# Mutating a minibinder against an alphaproteobacterial response regulator

The target is a response regulator from Alphaproteobacteria, possibly a single domain of it: MSNYYNFRNLDIIFVDDNKNMHALIKNLLLAMNIVNSRGCFDAESCFEEMREEPPDLIITDLSLNPENGLELIRRIRQGEHGVDRYTPILVLSGQTNIKDVLAARDAGATEFLAKPVSVGSLHDRMVWMVENPRPFIKASTYIGPDRRRAMRGYEGMERRK

The starting minibinder is: MSEKEEIVEKLLEYMEEFGVSFEDFALELHSFFAGIINEDTFKELKAILSEVYKKYKERKKNQ

A model of the two together, with the target as the first chain:
């Protein structure tokens, strides 16, 4: 039997400067029975919404105008405007080259999902995030999910050849 | 220096800065890329990780 996650009560902020993406994402979330979503077209409105009511998840594009979406992620991780720096962030991007994916990781993104997005792909990624929570690390050069070790247990550590 | 070489060097610097073993680094990186279904991107990731491993071993020999 598969597990069914009920995401109905999730409060989601979606950030993208493209109105067609807002319509698409809202329909995908409604298909998942998620009715509490707030659309933002830029970084400043994202911070306004976060200050009004902290979300459970931020979904953001990297191609934001005028601000780079990577900068939005870094500002959230720094707790600018007093926002919850630990908020999960899912990046949606049509650019899947290694450099862009790694840049999102280095900025503190929680997970990455390639466009085009479907109900299935979005659902599966959200389930992954719920099943694989990561503690946070704050260092001089990095604030975000702890990426220093895999999600596997310690049974395999200390392997020597 | 090519773009691939720049990426490899950044990943090596991350591993050294945070003291991450290659095995843990590779597993975590594959986990992050699980949201990408593009086979060409996965082939590129594997090639980058192979080069990271090679250079990682070389740096240990020179210490």
């Amino acid at each position: 039997m598969s597990n069914y996650y009920n995401f109905r009560n999730l409060d989601i902020i979606f950030v993208d400067d493209n109105k067609n993406m807002h319509a698409l994402i809202k329909n995908l979330l409604l298909a998942m029975n998620i009715v509490n979503s707030r659309g933002c077209f830029d970084a400043e409105s994202c911070f306004e919404e976060m200050r009004e009511e902290p979300p459970d998840l931020i979904i953001t594009d990297l191609s934001l105008n005028p601000e780079n979406g990577l900068e939005l992620i870094r500002r959230i991780r720094q707790g600018e405007h007093g926002v919850d720096r630990y908020t999960p962030i899912l990046v949606l991007s049509g650019q899947t080259n290694i450099k862009d994916v790694l840049a999102a990781r280095d900025a503190g993104a929680t997970e990455f999902l390639a466009k085009p997005v479907s109900v299935g792909s979005l659902h599966d990624r959200m389930v992954w995030m719920v099943e694989n929570p990561r503690p946070f690390i704050k260092a001089s050069t990095y604030i975000g999910p702890d990426r220093r070790r895999a999600m596997r247990g310690y049974e395999g550590m200390e392997r020597r050849k | 220096m090519s773009e691939k070489e720049e990426i490899v060097e950044k990943l090596l610097e991350y591993m050294e800065e945070f003291g991450v073993s290659f095995e843990d680094f590779a597993l975590e990186l594959h986990s992050f890329f699980a949201g990408i279904i593009n086979e060409d991107t996965f082939k590129e990731l594997k090639a980058i990780l192979s080069e990271v491993y090679k250079k990682y071993k070389e740096r240990k020999k020179n210490q």

Every structure and binding effect here is computed, not measured.

1. With glutamate in place of the binder's Asp24, binding to the target is predicted to be comparable. Aspartate forms a salt bridge with target Arg152, while the longer glutamate only grazes Arg148, Arg149 and Ala150. That bridge therefore seems to contribute little. The starting design remains the parent sequence.

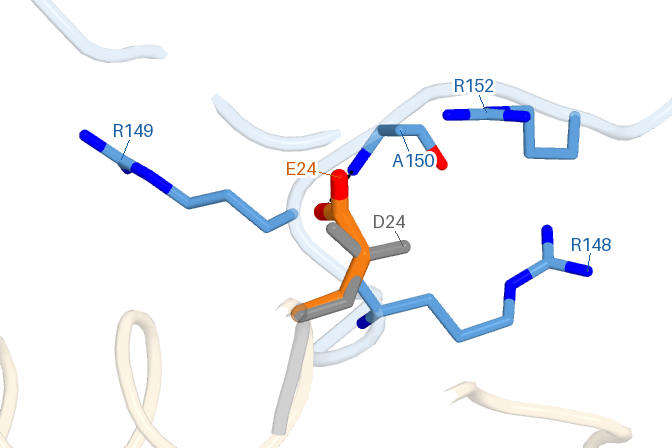
Glutamate in place of Asp24 near target Arg148, Arg149, Ala150 and Arg152, with the old side chain gray, the new one orange and target residues blue. Only one of the repeated predictions is pictured each time, with dashes for its possible hydrogen bonds; the text counts only contacts that most of the models share.

2. As for glutamate in place of Tyr14, this variant is predicted to bind far more tightly. Tyrosine hardly reaches target Arg105, Arg147 and Arg148, whereas glutamate forms salt bridges with the first two. Binder Lys10 also gains a bridge to target Asp106. The new charge pairs probably outweigh the cost of putting Glu14 near that same aspartate. This variant becomes the parent sequence.

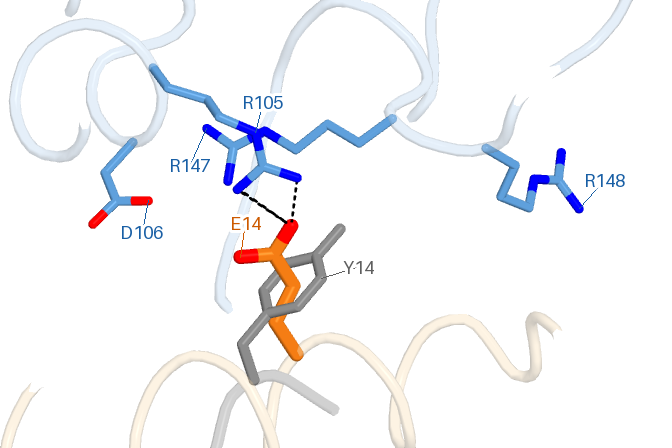
Glutamate in place of Tyr14, with target Arg105, Asp106, Arg147 and Arg148.

3. Carrying isoleucine in place of Ser31, tyrosine in place of Phe32 and methionine in place of Ala34, the binder is expected to be far weaker than the parent sequence. In the parent, Ser31 hydrogen-bonds with target Arg125 and Arg134, Phe32 nestles among target Val101, Arg105 and Ala109 through Phe112, and Ala34 makes little contact. The variant cannot be placed reliably on the target, so no single mutation can be blamed. None is kept.

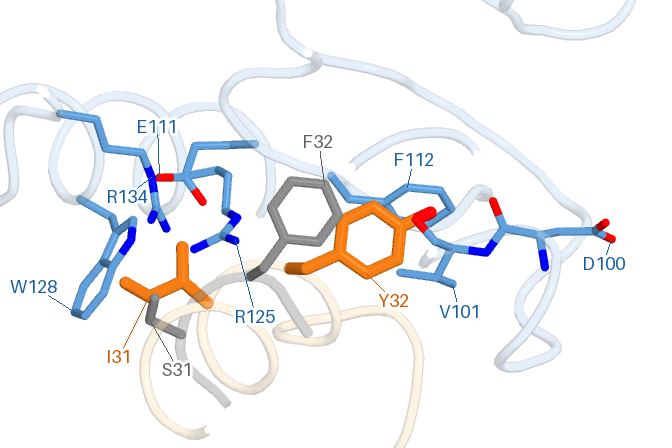
Tyrosine in place of Phe32 and isoleucine in place of Ser31, laid onto the parent's pose beside target Val101, Phe112, Arg125, Trp128 and Arg134.

4. Computationally, the binder carrying leucine in place of Phe18, valine in place of Ile36 and tryptophan in place of Ile37 binds favorably compared with the parent sequence. Position 18 shifts from target Ile137 and Ala139 to Arg147 and Arg148. In the binder's loop, Val36 keeps isoleucine's contacts with target Thr96, Val101 and Phe112, and position 37 has no lasting contact before or after. Binder Asn38 gains a hydrogen bond to target Thr96. The credit cannot be divided, and all three mutations enter the parent sequence.

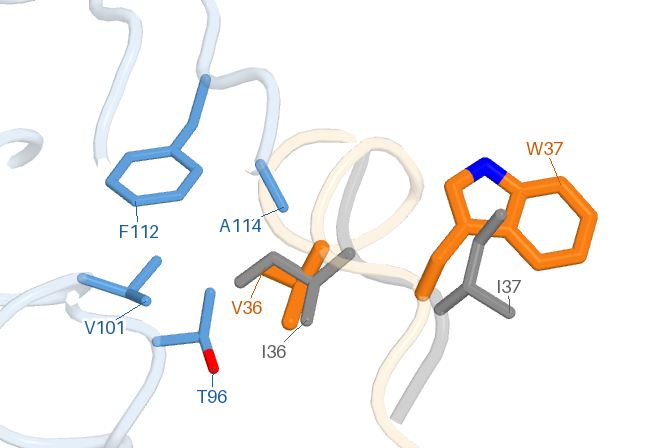
Valine in place of Ile36 and tryptophan in place of Ile37, with target Thr96, Val101, Phe112 and Ala114.

5. The variant with isoleucine in place of Glu14, serine in place of Phe32 and methionine in place of Leu45 is predicted to be strongly affinity-lowering. No trustworthy bound arrangement emerges, so any explanation is an inference. Isoleucine cannot keep the salt bridge to target Arg105, and serine is probably too small to cover the target patch around Val101 and Phe112. Changing the leucine that meets target Ile98 may add to the loss. The parent sequence stands.

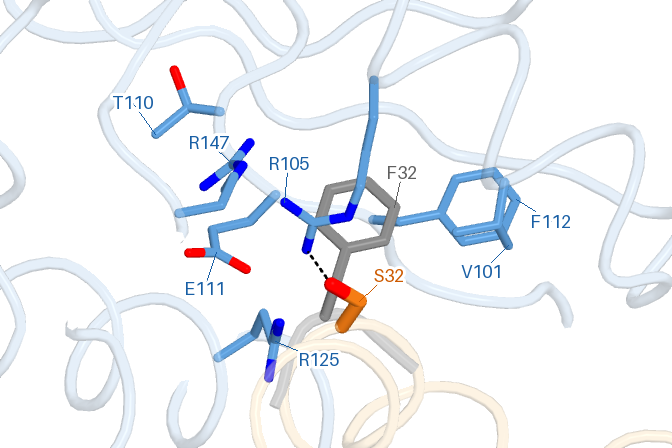
Serine in place of Phe32, with target Val101, Arg105, Thr110, Glu111 and Phe112.

6. If aspartate is introduced in place of Glu28, binding is expected to stay about the same. Glutamate, on the binder's second helix, bridges to target Arg105, Arg134 and Arg147. The shorter acid keeps the first two bridges and still rests against Arg147, which appears to be enough. The parent sequence retains glutamate.

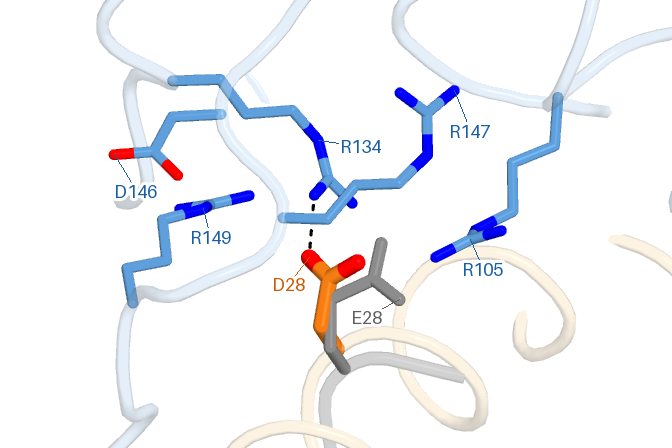
Aspartate in place of Glu28, with target Arg105, Arg134 and Arg147.

7. If methionine is put in place of Leu45 on its own, modelled binding is poorer. Both side chains lie against target Ile98 from the binder's third helix, so the contacts do not explain the drop. Branched leucine may simply fit more snugly than flexible methionine. Leucine stays.

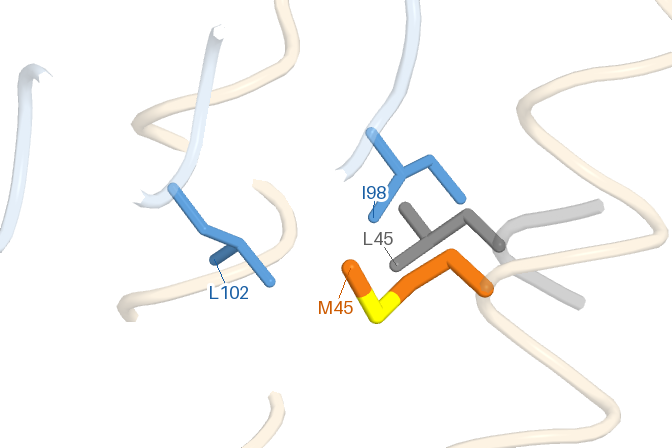
Methionine in place of Leu45, with target Ile98 and Leu102.

8. With proline in place of Ser31, the binder is predicted to hold the target far more loosely. Contact with target Trp128 survives, but the backbone hydrogen bond to Arg125 and the hydrogen bond to Arg134 both disappear. Proline has no hydroxyl, and its ring may distort the second helix right beside binder Phe32. The mutation is dropped.

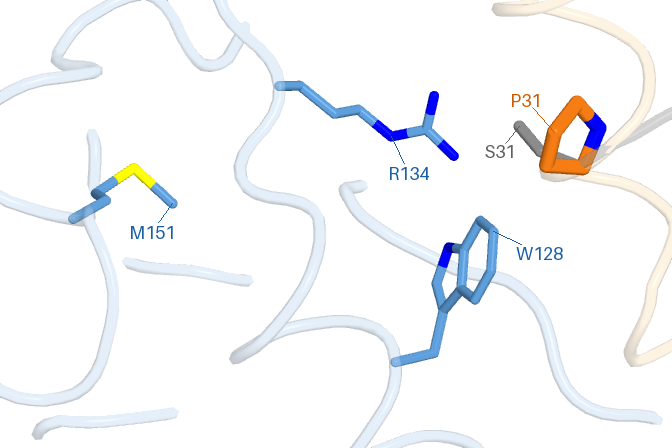
Proline in place of Ser31, with target Trp128, Arg134 and Met151.

9. Carrying valine in place of Gly35, the design is computed to be a much weaker binder than the parent sequence. This loop glycine makes a backbone-to-backbone hydrogen bond with target Ala114, which valine trades for contact with Arg125. Binder Phe32 also loses touch with target Thr110, and binder Val36 with target Val101. A side chain here plausibly keeps the two backbones apart. Glycine is retained.

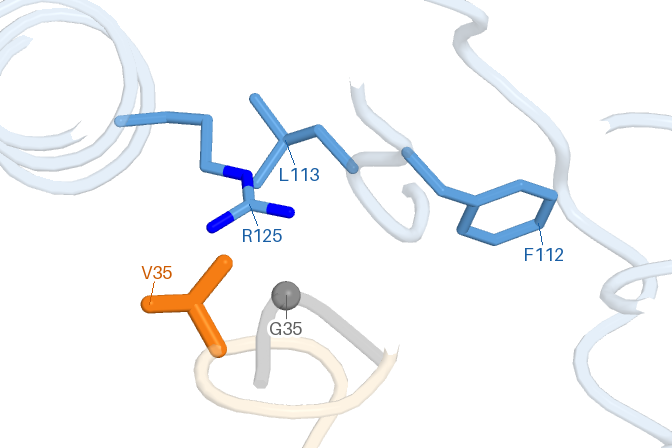
Valine in place of Gly35, with target Phe112, Leu113 and Arg125.

10. Computationally, the binder carrying histidine in place of Leu45 binds very unfavorably compared with the parent sequence. Histidine only skims target Ile98, where leucine sits firmly. Binder Val36 also comes away from target Val101, and binder Asn38 and Thr41 lose their hydrogen bonds to target Thr96. A polar ring seems to suit this hydrophobic spot badly enough to unsettle the neighboring loop. The parent sequence is unchanged.

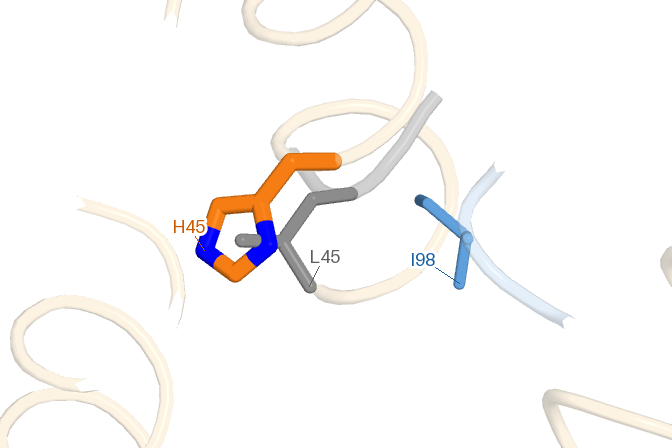
Histidine in place of Leu45, with target Ile98.

11. The variant with serine in place of Leu18 is predicted to be affinity-preserving. Serine still touches target Arg148 but not Arg147, and binder Ser31 loses its hydrogen bond to target Arg134. Neither contact looks essential, which suggests that proline's cost at position 31 has more to do with the backbone. Leu18 stays in the parent sequence.

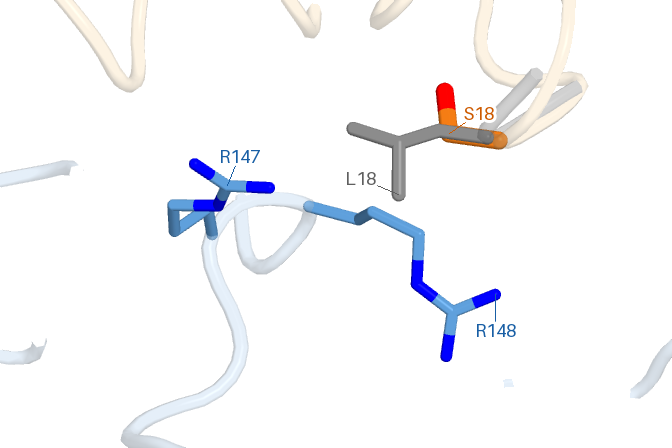
Serine in place of Leu18, with target Arg147 and Arg148.

12. If the binder takes isoleucine in place of Leu11, glutamate in place of Leu27 and tryptophan in place of Glu28, binding is expected to weaken. Positions 11 and 27 have little or no target contact in either form. Trp28 leans on target Arg134 and Ile137 but gives up the salt bridges to Arg105, Arg134 and Arg147, and binder Leu18 slips off target Arg147. Losing the acid at 28 is a plausible cause, though this variant does not isolate it. None of the mutations carries forward.

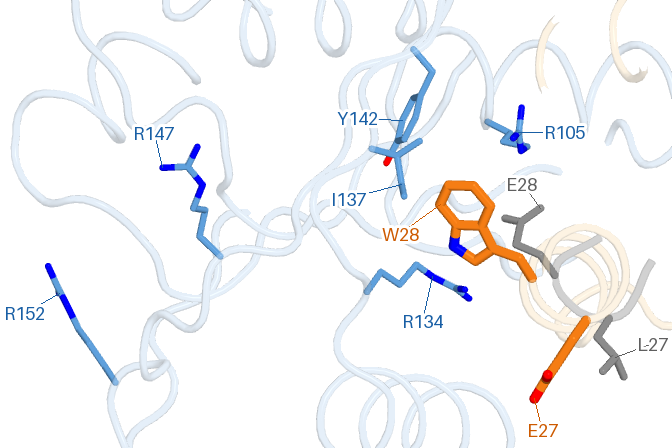
Tryptophan in place of Glu28 and glutamate in place of Leu27, with target Arg105, Arg134, Ile137 and Arg147.

13. With leucine in place of Lys10, phenylalanine in place of Asn38 and proline in place of Glu44, predicted binding is far poorer. Leu10 loses the salt bridge to target Asp106. Phe38 touches target Thr96 and Ala114 without asparagine's hydrogen bond, and Pro44 scarcely meets target Ile98 and may kink the third helix. Binder Leu18, Glu28 and Ser31 also lose their respective interactions with target Arg147, Arg105 and Trp128. Any of the mutations could be responsible, and all are discarded.

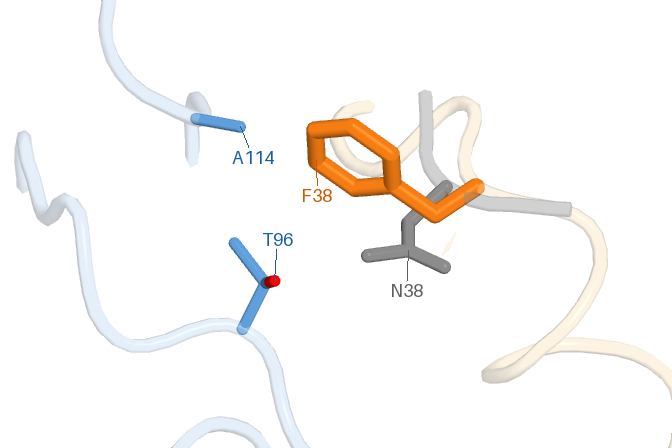
Phenylalanine in place of Asn38, with target Thr96 and Ala114.

14. As for aspartate in place of Gly35, this variant is modelled as binding far more loosely. Aspartate contacts target Leu113 and forms a salt bridge with Arg125, but the backbone bond to Ala114 is gone. Binder Ser31 and Asn38 lose hydrogen bonds to target Arg134 and Thr96, and binder Leu18 leaves target Arg147. A new charge pair apparently cannot make up for a poorly seated loop, and the parent sequence keeps glycine.

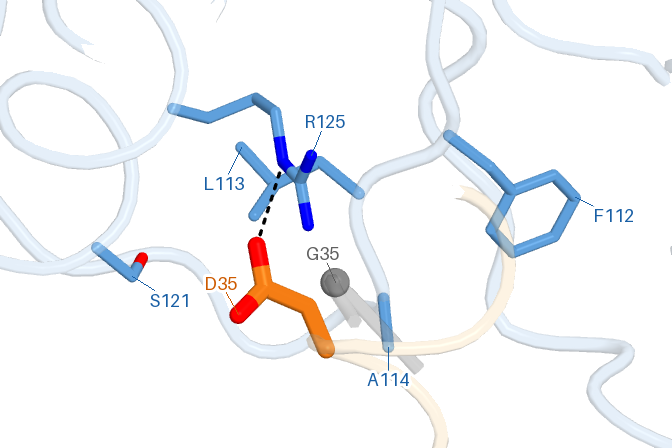
Aspartate in place of Gly35, with target Leu113, Ala114 and Arg125.

15. Carrying lysine in place of Leu18, the binder is predicted to be about as strong as the parent sequence. Lysine keeps the contact with target Arg148, loses that with Arg147 and brings a positive charge near Arg105. Binder Phe32 meanwhile picks up target Ala104. Together with the serine result, this suggests that position 18 is tolerant. The mutation is not adopted.

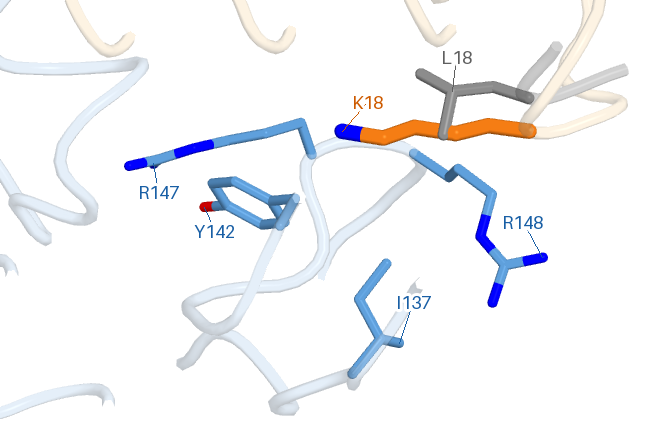
Lysine in place of Leu18, with target Ile137, Tyr142, Arg147 and Arg148.

16. Computationally, the binder carrying glutamate in place of Gly35 binds much less favorably than the parent sequence. Glutamate lies against target Leu113 and Arg125, again without the backbone bond to Ala114. Binder Leu18 loses target Arg147, and binder Asn38 its bond to target Thr96. Valine, aspartate and glutamate all fare badly, so glycine's small size or backbone freedom is probably what matters. Glycine stays.

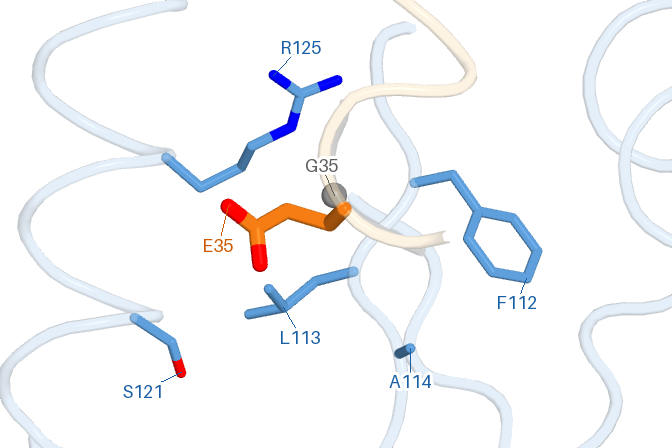
Glutamate in place of Gly35, with target Leu113, Ala114 and Arg125.

The best design overall is variant 4, with glutamate in place of Tyr14, leucine in place of Phe18, valine in place of Ile36 and tryptophan in place of Ile37. Its interface is modelled with confidence, and it is predicted to bind far better than the starting design.

Its sequence is: MSEKEEIVEKLLEEMEELGVSFEDFALELHSFFAGVWNEDTFKELKAILSEVYKKYKERKKNQ

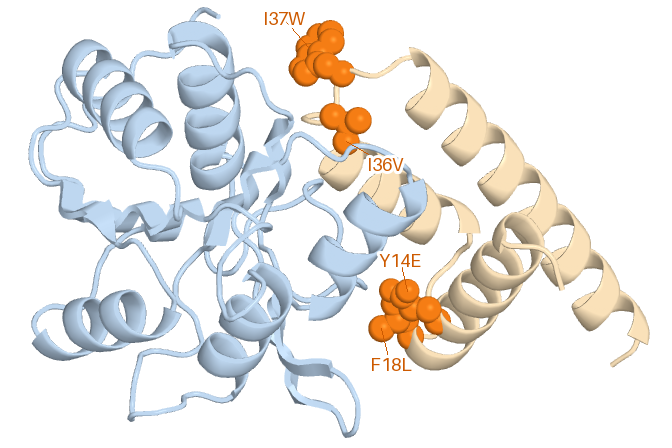
The whole final complex, with the target pale blue, the binder pale orange and side chains that differ from the start as orange spheres.

For this target, the predictions favor acidic binder residues facing its arginine cluster of Arg105, Arg134 and Arg147. Glutamate at binder position 14 is the only large gain traceable to a single mutation, and either acid serves at 28. Binder Lys10 complements these by pairing with target Asp106.

They also favor close hydrophobic cover of target Ile98, Val101 and Phe112, supplied by binder Phe32, Phe33, Val36, Leu45 and Ile48. Leucine is preferred to methionine at 45, and strongly preferred to histidine. Phe32 looks important, although it is only ever changed alongside other residues. Hydrogen bonds complete the fit, linking binder Ser31 to target Arg125, binder Gly35 to target Ala114, and binder Asn38 and Thr41 to target Thr96.

Binder positions 18 and 24 appear to leave room for variation. The predictions argue against a side chain at 35, proline at 31 and a polar ring at 45, and against giving up the loop's backbone hydrogen bond for an extra salt bridge.